Scientist: The target is a putative bacterial endonuclease: MERSYYVYLLANANNRVLYTGVTNNLKRRLFEHKRGLVEGFTKKYRVHKLVYFEETNDVNTAIAREKEIKGWIRAKKNALVEKENSGWSDLSKGWEVDSSLPEK

The starting nanobody is: EVQLVESGGGLVQPGGSLTLSCAASGFTVSKALMAWYRQAPGKKRELVAGIMSSGLPYYDDSVKGRFTISRDNAKNSVYLQMNSLRAEDTAVYYCARREIIPSGEDEYVWGQGTLVTVSS

The predicted pose of the binder on its target:
């Protein structure tokens, strides 16, 4: 069974605040962020717009990459986003609630 | 050998529709991040839409609501349905497999492209 891992960046509405994360289920993780189900920074500062992600099948690559990106100065993070997403579009627009998510 | 072959481009009037196809060989599209890019004359190649290995699509804001990316795993093919076409959609459209290698660099496999012209 081959698994996918994602390193991602979230921005707030005006793109001034960035958050770096890693997950094995990007759709679910974005849903959790947008619904405020993740305590801490992104909930507090409403950082929910998916502006960048990377996909790999190697968990160690994903973990190392997240740590690397977290250490970058803001200009380098901006350059990464703008390489393919110069408009800072929310790449997760249209991702509805995954019907496989547990109900309360 | 990994190959991507685009087809379906052509001349269409504003407001019209086209479906682009990308047939892949040498790898399984459902295990890769597949995307469509476009390049207008004198401009750099830009993202249009992509589909993750999971099947989850994403779009540039300029095409959201008008374009739909999809995948047919049985045919090992990726499609771009383009509706409500505008003159600014005129470009050569490229299918690509996108991969981030451990060094953090992008690697792409590109098709040869298919021309879409939107003109009255």
């Amino acid at each position: 069974m081959e698994r996918s891992y994602y390193v991602y960046l979230l921005a707030n509405a005006n793109n001034r605040v960035l958050y770096t994360g890693v997950t094995n289920n990007l759709k679910r993780r974005l849903f959790e962020h947008k619904r405020g189900l993740v305590e801490g920074f992104t909930k507090k500062y409403r950082v929910h717009k998916l502006v960048y992600f990377e996909e790999t099948n190697d968990v160690n690559t994903a973990i190392a990459r997240e740590k690397e990106i977290k250490g970058w100065i803001r200009a380098k993070k901006n350059a990464l986003v703008e390489k393919e997403n110069s408009g800072w579009s929310d790449l997760s627009k249209g991702w509805e609630v995954d019907s496989s998510l547990p109900e309360k | 050998e990994v190959q991507l072959v685009e087809s379906g481009g052509g001349l269409v009037q504003p407001g019209g529709s086209l479906t682009l196809s990308c047939a892949a060989s040498g790898f399984t599209v459902s295990k890769a991040l597949m995307a469509w890019y476009r390049q207008a004359p004198g401009k750099k190649r830009e993202l249009v839409a992509g589909i993750m290995s999971s099947g989850l699509p994403y779009y540039d804001d300029s095409v959201k609501g008008r374009f739909t990316i999809s995948r047919d795993n049985a045919k090992n093919s990726v499609y771009l349905q383009m509706n409500s076409l505008r003159a600014e959609d005129t470009a050569v459209y490229y299918c690509a497999r996108r991969e981030i290698i451990p060094s953090g660099e992008d690697e792409y496999v590109w098709g040869q492209g298919t021309l879409v012209t939107v003109s009255s």

Where do they meet?

Colleague: At the target's strands around Tyr6 and Tyr52 to Thr56, and the neighboring helices and loops. CDR1 and CDR2 cover target Phe53, while CDR3 and the framework reach target Glu84. Numbering is sequential along each chain. Structures and outcomes alike are computed, not measured, so every binding effect is a prediction.

Scientist: Each round builds on the best design so far. What does L56Y in CDR2 do?

Colleague: It is a large predicted loss, so the starting design stays. Binder Leu56 rests against target Lys27 and Trp95, and with tyrosine the complex cannot be placed reliably. The ring may be too bulky there.

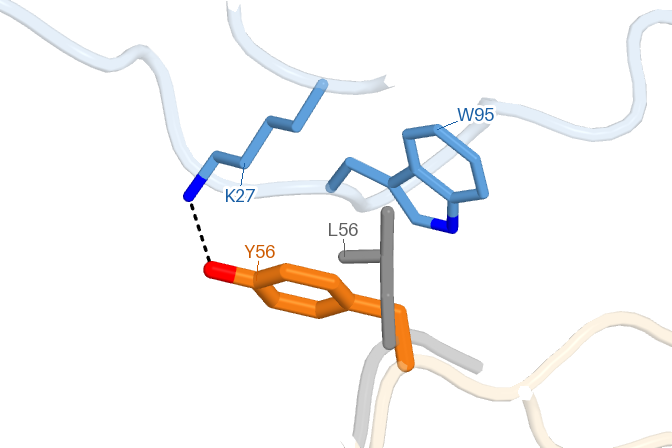
L56Y beside target Lys27 and Trp95, with the old side chain gray, the new one orange and target residues blue. Throughout, dashed lines are the polar contacts of just the one model drawn; the text follows the consensus of the predictions, so the two can differ.

Scientist: And D106V in CDR3?

Colleague: That comes out ahead in the prediction and is carried forward. Binder Asp106 forms a salt bridge with target Lys83 but lies near the like-charged Glu84. Valine instead touches target Glu54, while binder Ile100 gains contact with target Glu55 and Thr56, and binder Asp61 pairs with target Lys93. Relieving repulsion on this acidic surface plausibly outweighs the lost bridge.

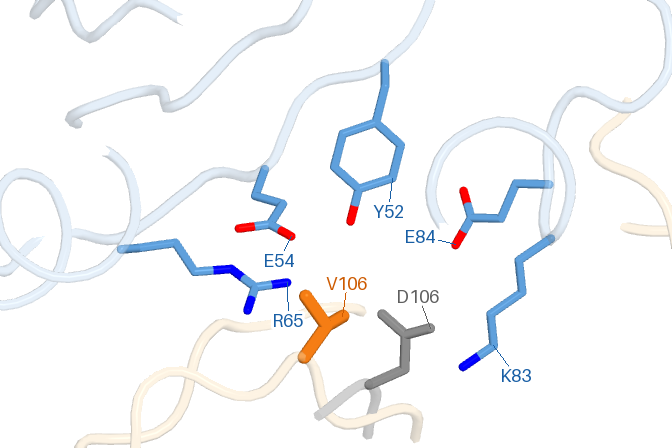
D106V with target Tyr52, Glu54, Arg65, Lys83 and Glu84.

Scientist: What about Y58H in CDR2?

Colleague: It ranks about the same and is not kept. Binder Tyr58 lies against target Phe53 and Leu91, whereas histidine holds only Phe53. Contacts elsewhere both come and go, perhaps balancing out.

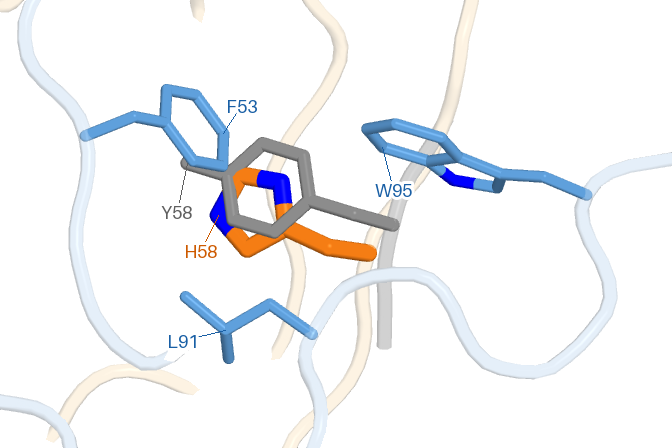
Y58H near target Phe53, Leu91 and Trp95.

Scientist: How does S53I, in the same loop, fare?

Colleague: It ranks worse, so serine stays. Binder Ser53 hydrogen-bonds to target Ser4 and Glu55. Isoleucine keeps the backbone bond to Glu55 and leans on that residue, but nonpolar contact seems a poor substitute for the hydroxyl's bonds.

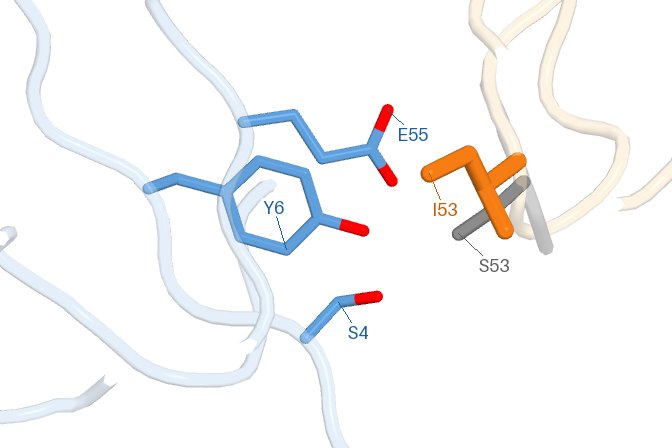
S53I with target Ser4, Tyr6 and Glu55.

Scientist: What happens with R98N in CDR3?

Colleague: It is computed to be strongly unfavorable. Binder Arg98 forms a salt bridge with target Glu84 and hydrogen-bonds to target Tyr52 and the Phe53 backbone. Asparagine, short and neutral, probably cannot span those partners, and no dependable binding arrangement emerges.

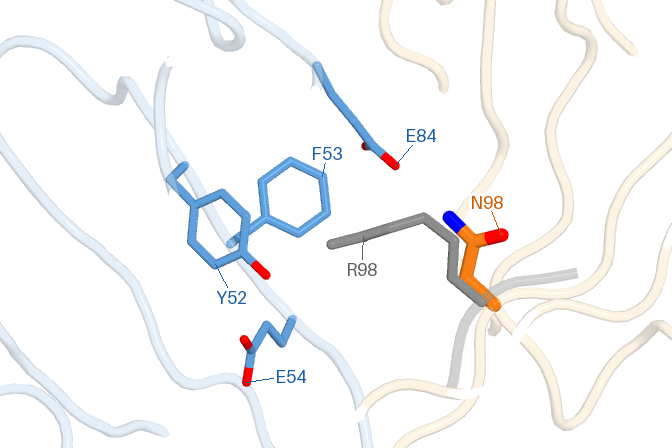
R98N among target Tyr52, Phe53, Glu54 and Glu84.

Scientist: And Y58L?

Colleague: It falls far behind in the prediction. The docking becomes uncertain, so leucine's contacts cannot be read. Since histidine is tolerated, a flat ring against target Phe53 may matter more than hydrophobicity alone.

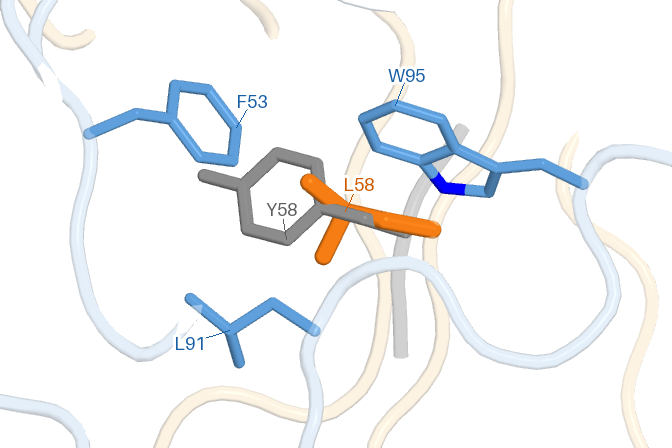
Y58L beside target Phe53, Leu91 and Trp95.

Scientist: What does S53F give?

Colleague: A large predicted loss, with no convincing fit to the target. Phenylalanine lacks the hydroxyl that bonds to target Ser4 and Glu55, and it probably crowds this polar spot too.

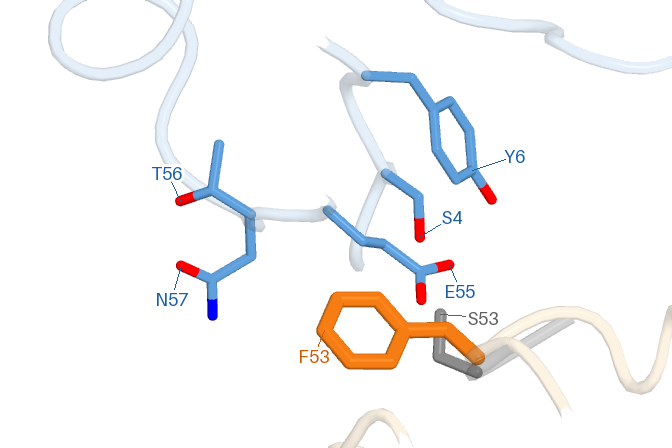
S53F with target Ser4, Tyr6, Glu55, Thr56 and Asn57.

Scientist: How about R98V?

Colleague: It is expected to reduce affinity sharply. Valine offers neither the charge for target Glu84 nor side-chain hydrogen bonds, and the nanobody's placement becomes doubtful. Together with asparagine, that suggests arginine's reach and polar tip anchor the interface.

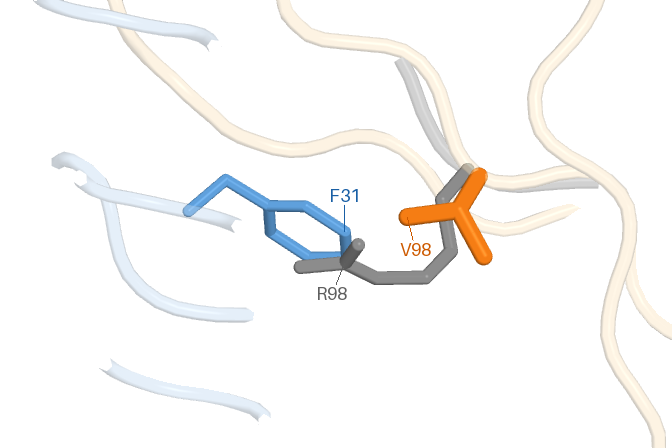
R98V near target Phe31, with the old binder laid onto the new pose.

Scientist: And the round with Y58F?

Colleague: The prediction is essentially unchanged, and tyrosine stays. Phenylalanine preserves the contacts with target Phe53 and Leu91, so the ring appears to do the work and the hydroxyl looks dispensable.

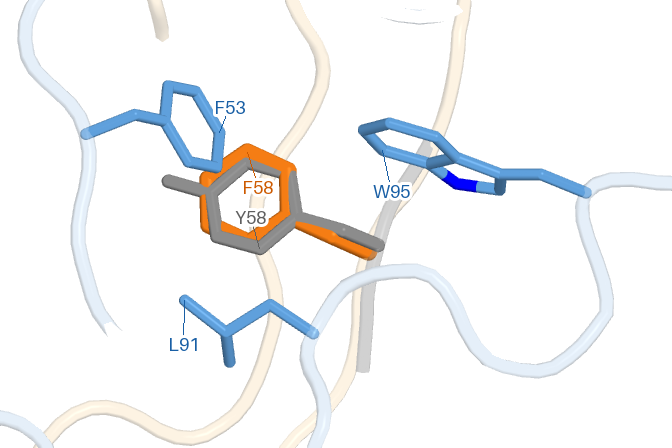
Y58F with target Phe53, Leu91 and Trp95.

Scientist: What does I100V do in CDR3?

Colleague: It ranks better and joins D106V in the best design so far. Binder Ile100 touches target Glu54, Glu55, Thr56 and Thr61, while the smaller valine meets only Glu54. Those contacts do not explain the gain.

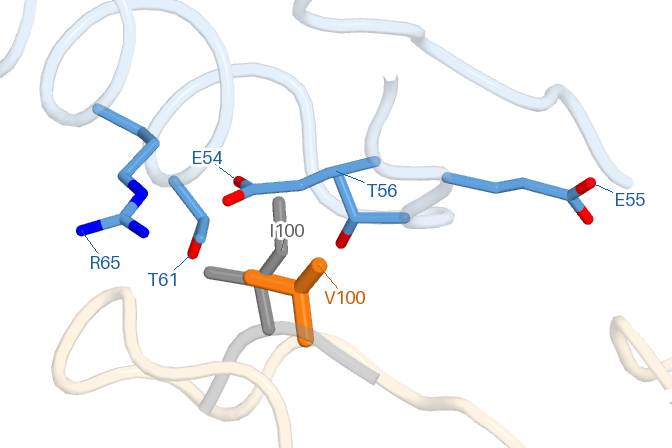
I100V near target Glu54, Glu55, Thr56, Thr61 and Arg65.

Scientist: And E99H next door?

Colleague: That is computed to be unfavorable and is dropped. Neither side chain has a lasting contact with the target. A hydrogen bond from binder Glu46 to target Ser86 disappears, but the cause of the loss is unclear.

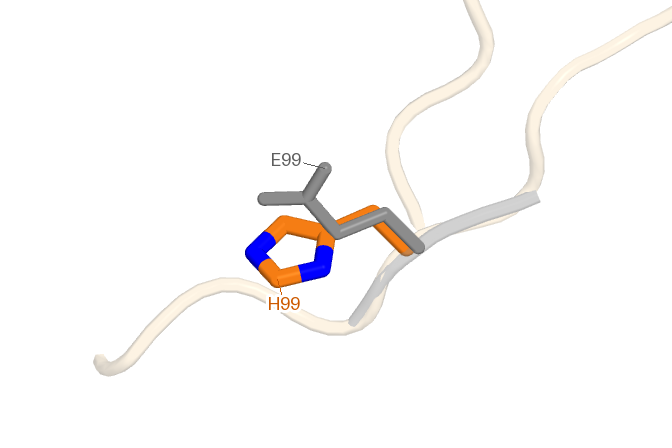
E99H, with no target residue close enough to draw.

Scientist: What about M52I/V100L, across CDR2 and CDR3?

Colleague: The pair is expected to enhance affinity, and both edits are kept. Binder Ile52 retains methionine's contacts with target Tyr6 and Phe53 but gives up Leu26 and Trp95. Binder Leu100 extends beyond target Glu54 to Thr56, Thr61 and Arg65, and its backbone hydrogen-bonds to Thr56 and the Glu55 backbone. A closer fit along that strand may help, though neither edit can be credited alone. The bond from binder Glu46 to target Ser86 vanishes here too, so it seems inessential.

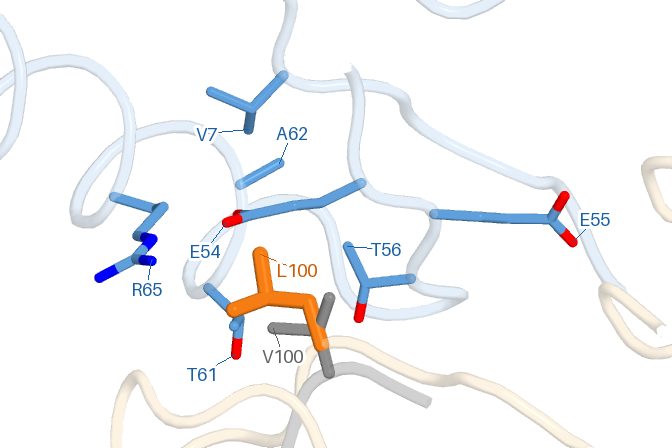
V100L with target Val7, Glu54, Glu55, Thr56, Thr61, Ala62 and Arg65.

Scientist: How does S53T/V106A compare?

Colleague: It ranks far worse. Binder Thr53 keeps serine's hydrogen bonds and presses on target Glu55, while binder Ala106 loses valine's hold on target Glu54. Binder Leu33 also parts from target Phe53 and Glu55. Either the added methyl or the trimmed valine could be responsible, or both.

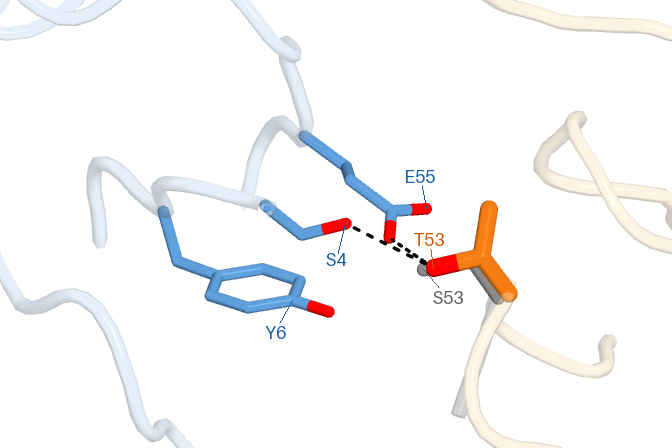
S53T beside target Ser4, Tyr6 and Glu55.

Scientist: And L33Y/L56V, in CDR1 and CDR2?

Colleague: That comes out far behind in the prediction. Binder Tyr33 still meets target Phe53 and Glu55, and binder Val56 still meets target Lys27 and Trp95. However, binder Leu47 and Tyr58 lose touch with target Glu84 and Leu91 respectively, and binder Asp61 loses its backbone bond to target Ser89. The changed sizes may shift the whole nanobody, but the two effects cannot be separated.

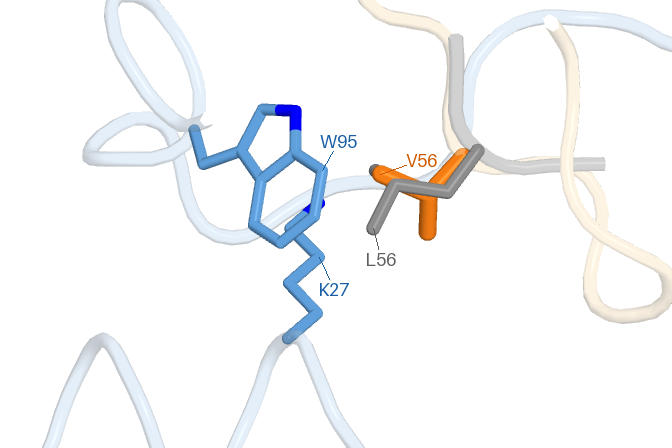
L56V with target Lys27 and Trp95.

Scientist: What does L33D do alone?

Colleague: It is computed to be highly unfavorable, leaving no trustworthy docked structure. Binder Leu33 covers target Phe53 and Glu55. Aspartate would put a negative charge beside an aromatic ring and another acid, a likely mismatch.

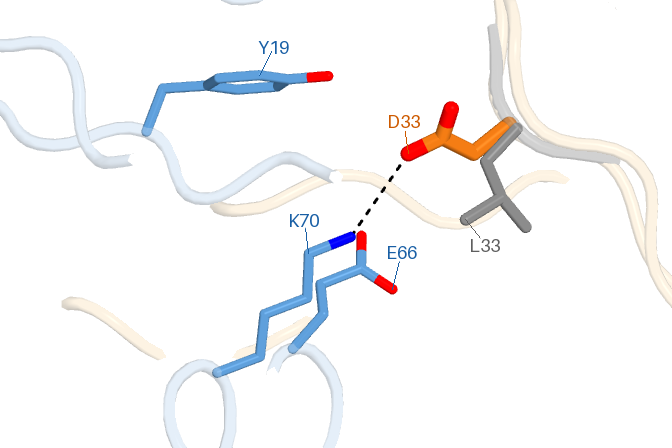
L33D near target Tyr19, Glu66 and Lys70, with the old binder laid onto the new pose.

Scientist: What about E99D?

Colleague: It ranks level with the best design so far and is not adopted. Binder Glu99 now just grazes target Glu55 and Asn57, and aspartate brushes Glu55 and Thr56, so shortening it probably has little to disturb.

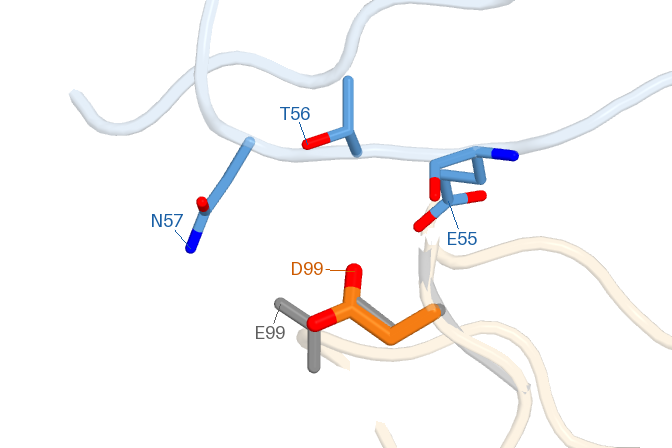
E99D beside target Glu55, Thr56 and Asn57.

Scientist: And E99V?

Colleague: There is no clear predicted change, so glutamate stays. Valine only skims target Glu55. The negative charge appears unnecessary here, although histidine's earlier loss warns that the position may not accept everything.

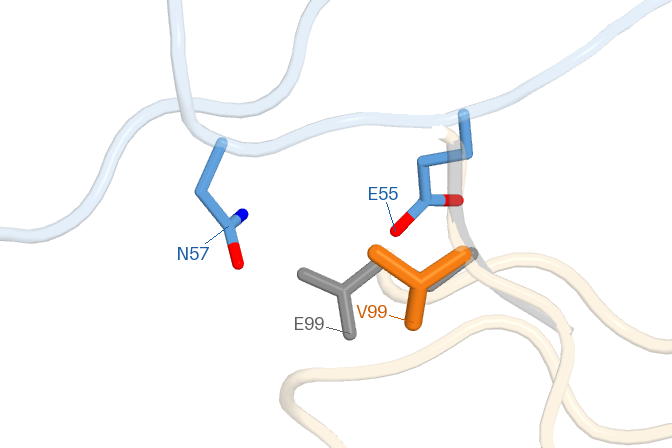
E99V near target Glu55 and Asn57.

Scientist: Which design is best overall?

Colleague: The one carrying M52I/I100L/D106V, which ranks far better than the start and has a confidently predicted interface. Its sequence is: EVQLVESGGGLVQPGGSLTLSCAASGFTVSKALMAWYRQAPGKKRELVAGIISSGLPYYDDSVKGRFTISRDNAKNSVYLQMNSLRAEDTAVYYCARRELIPSGEVEYVWGQGTLVTVSS

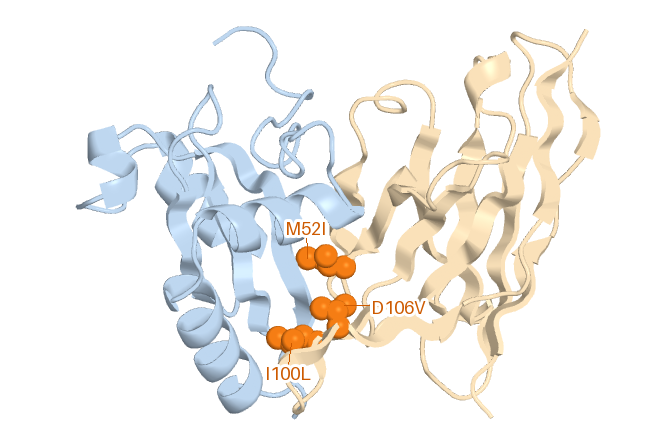
The final complex, with the target pale blue, the binder pale orange and the M52I/I100L/D106V side chains as orange spheres.

Scientist: So what does this target want from a binder?

Colleague: The predictions favor a nonpolar cover over target Phe53 and its surroundings, made by binder Leu33, Ile52, Leu56 and a ring at 58, whether tyrosine, phenylalanine or histidine. They also favor precise polar anchors: a small Ser53 on the binder for target Ser4 and Glu55, and binder Arg98 for target Glu84, which binder Tyr37 and Tyr108 also hydrogen-bond. Near target Glu54, they prefer aliphatic CDR3 residues, with valine at 106 and leucine at 100, the latter seen only alongside Ile52. Binder position 99 is more forgiving.

On the binder, they disfavor acid at 33 or 106, bulky nonpolar residues at 53, tyrosine at 56, leucine at 58, short neutral residues at 98 and histidine at 99, as well as the pairs S53T/V106A and L33Y/L56V.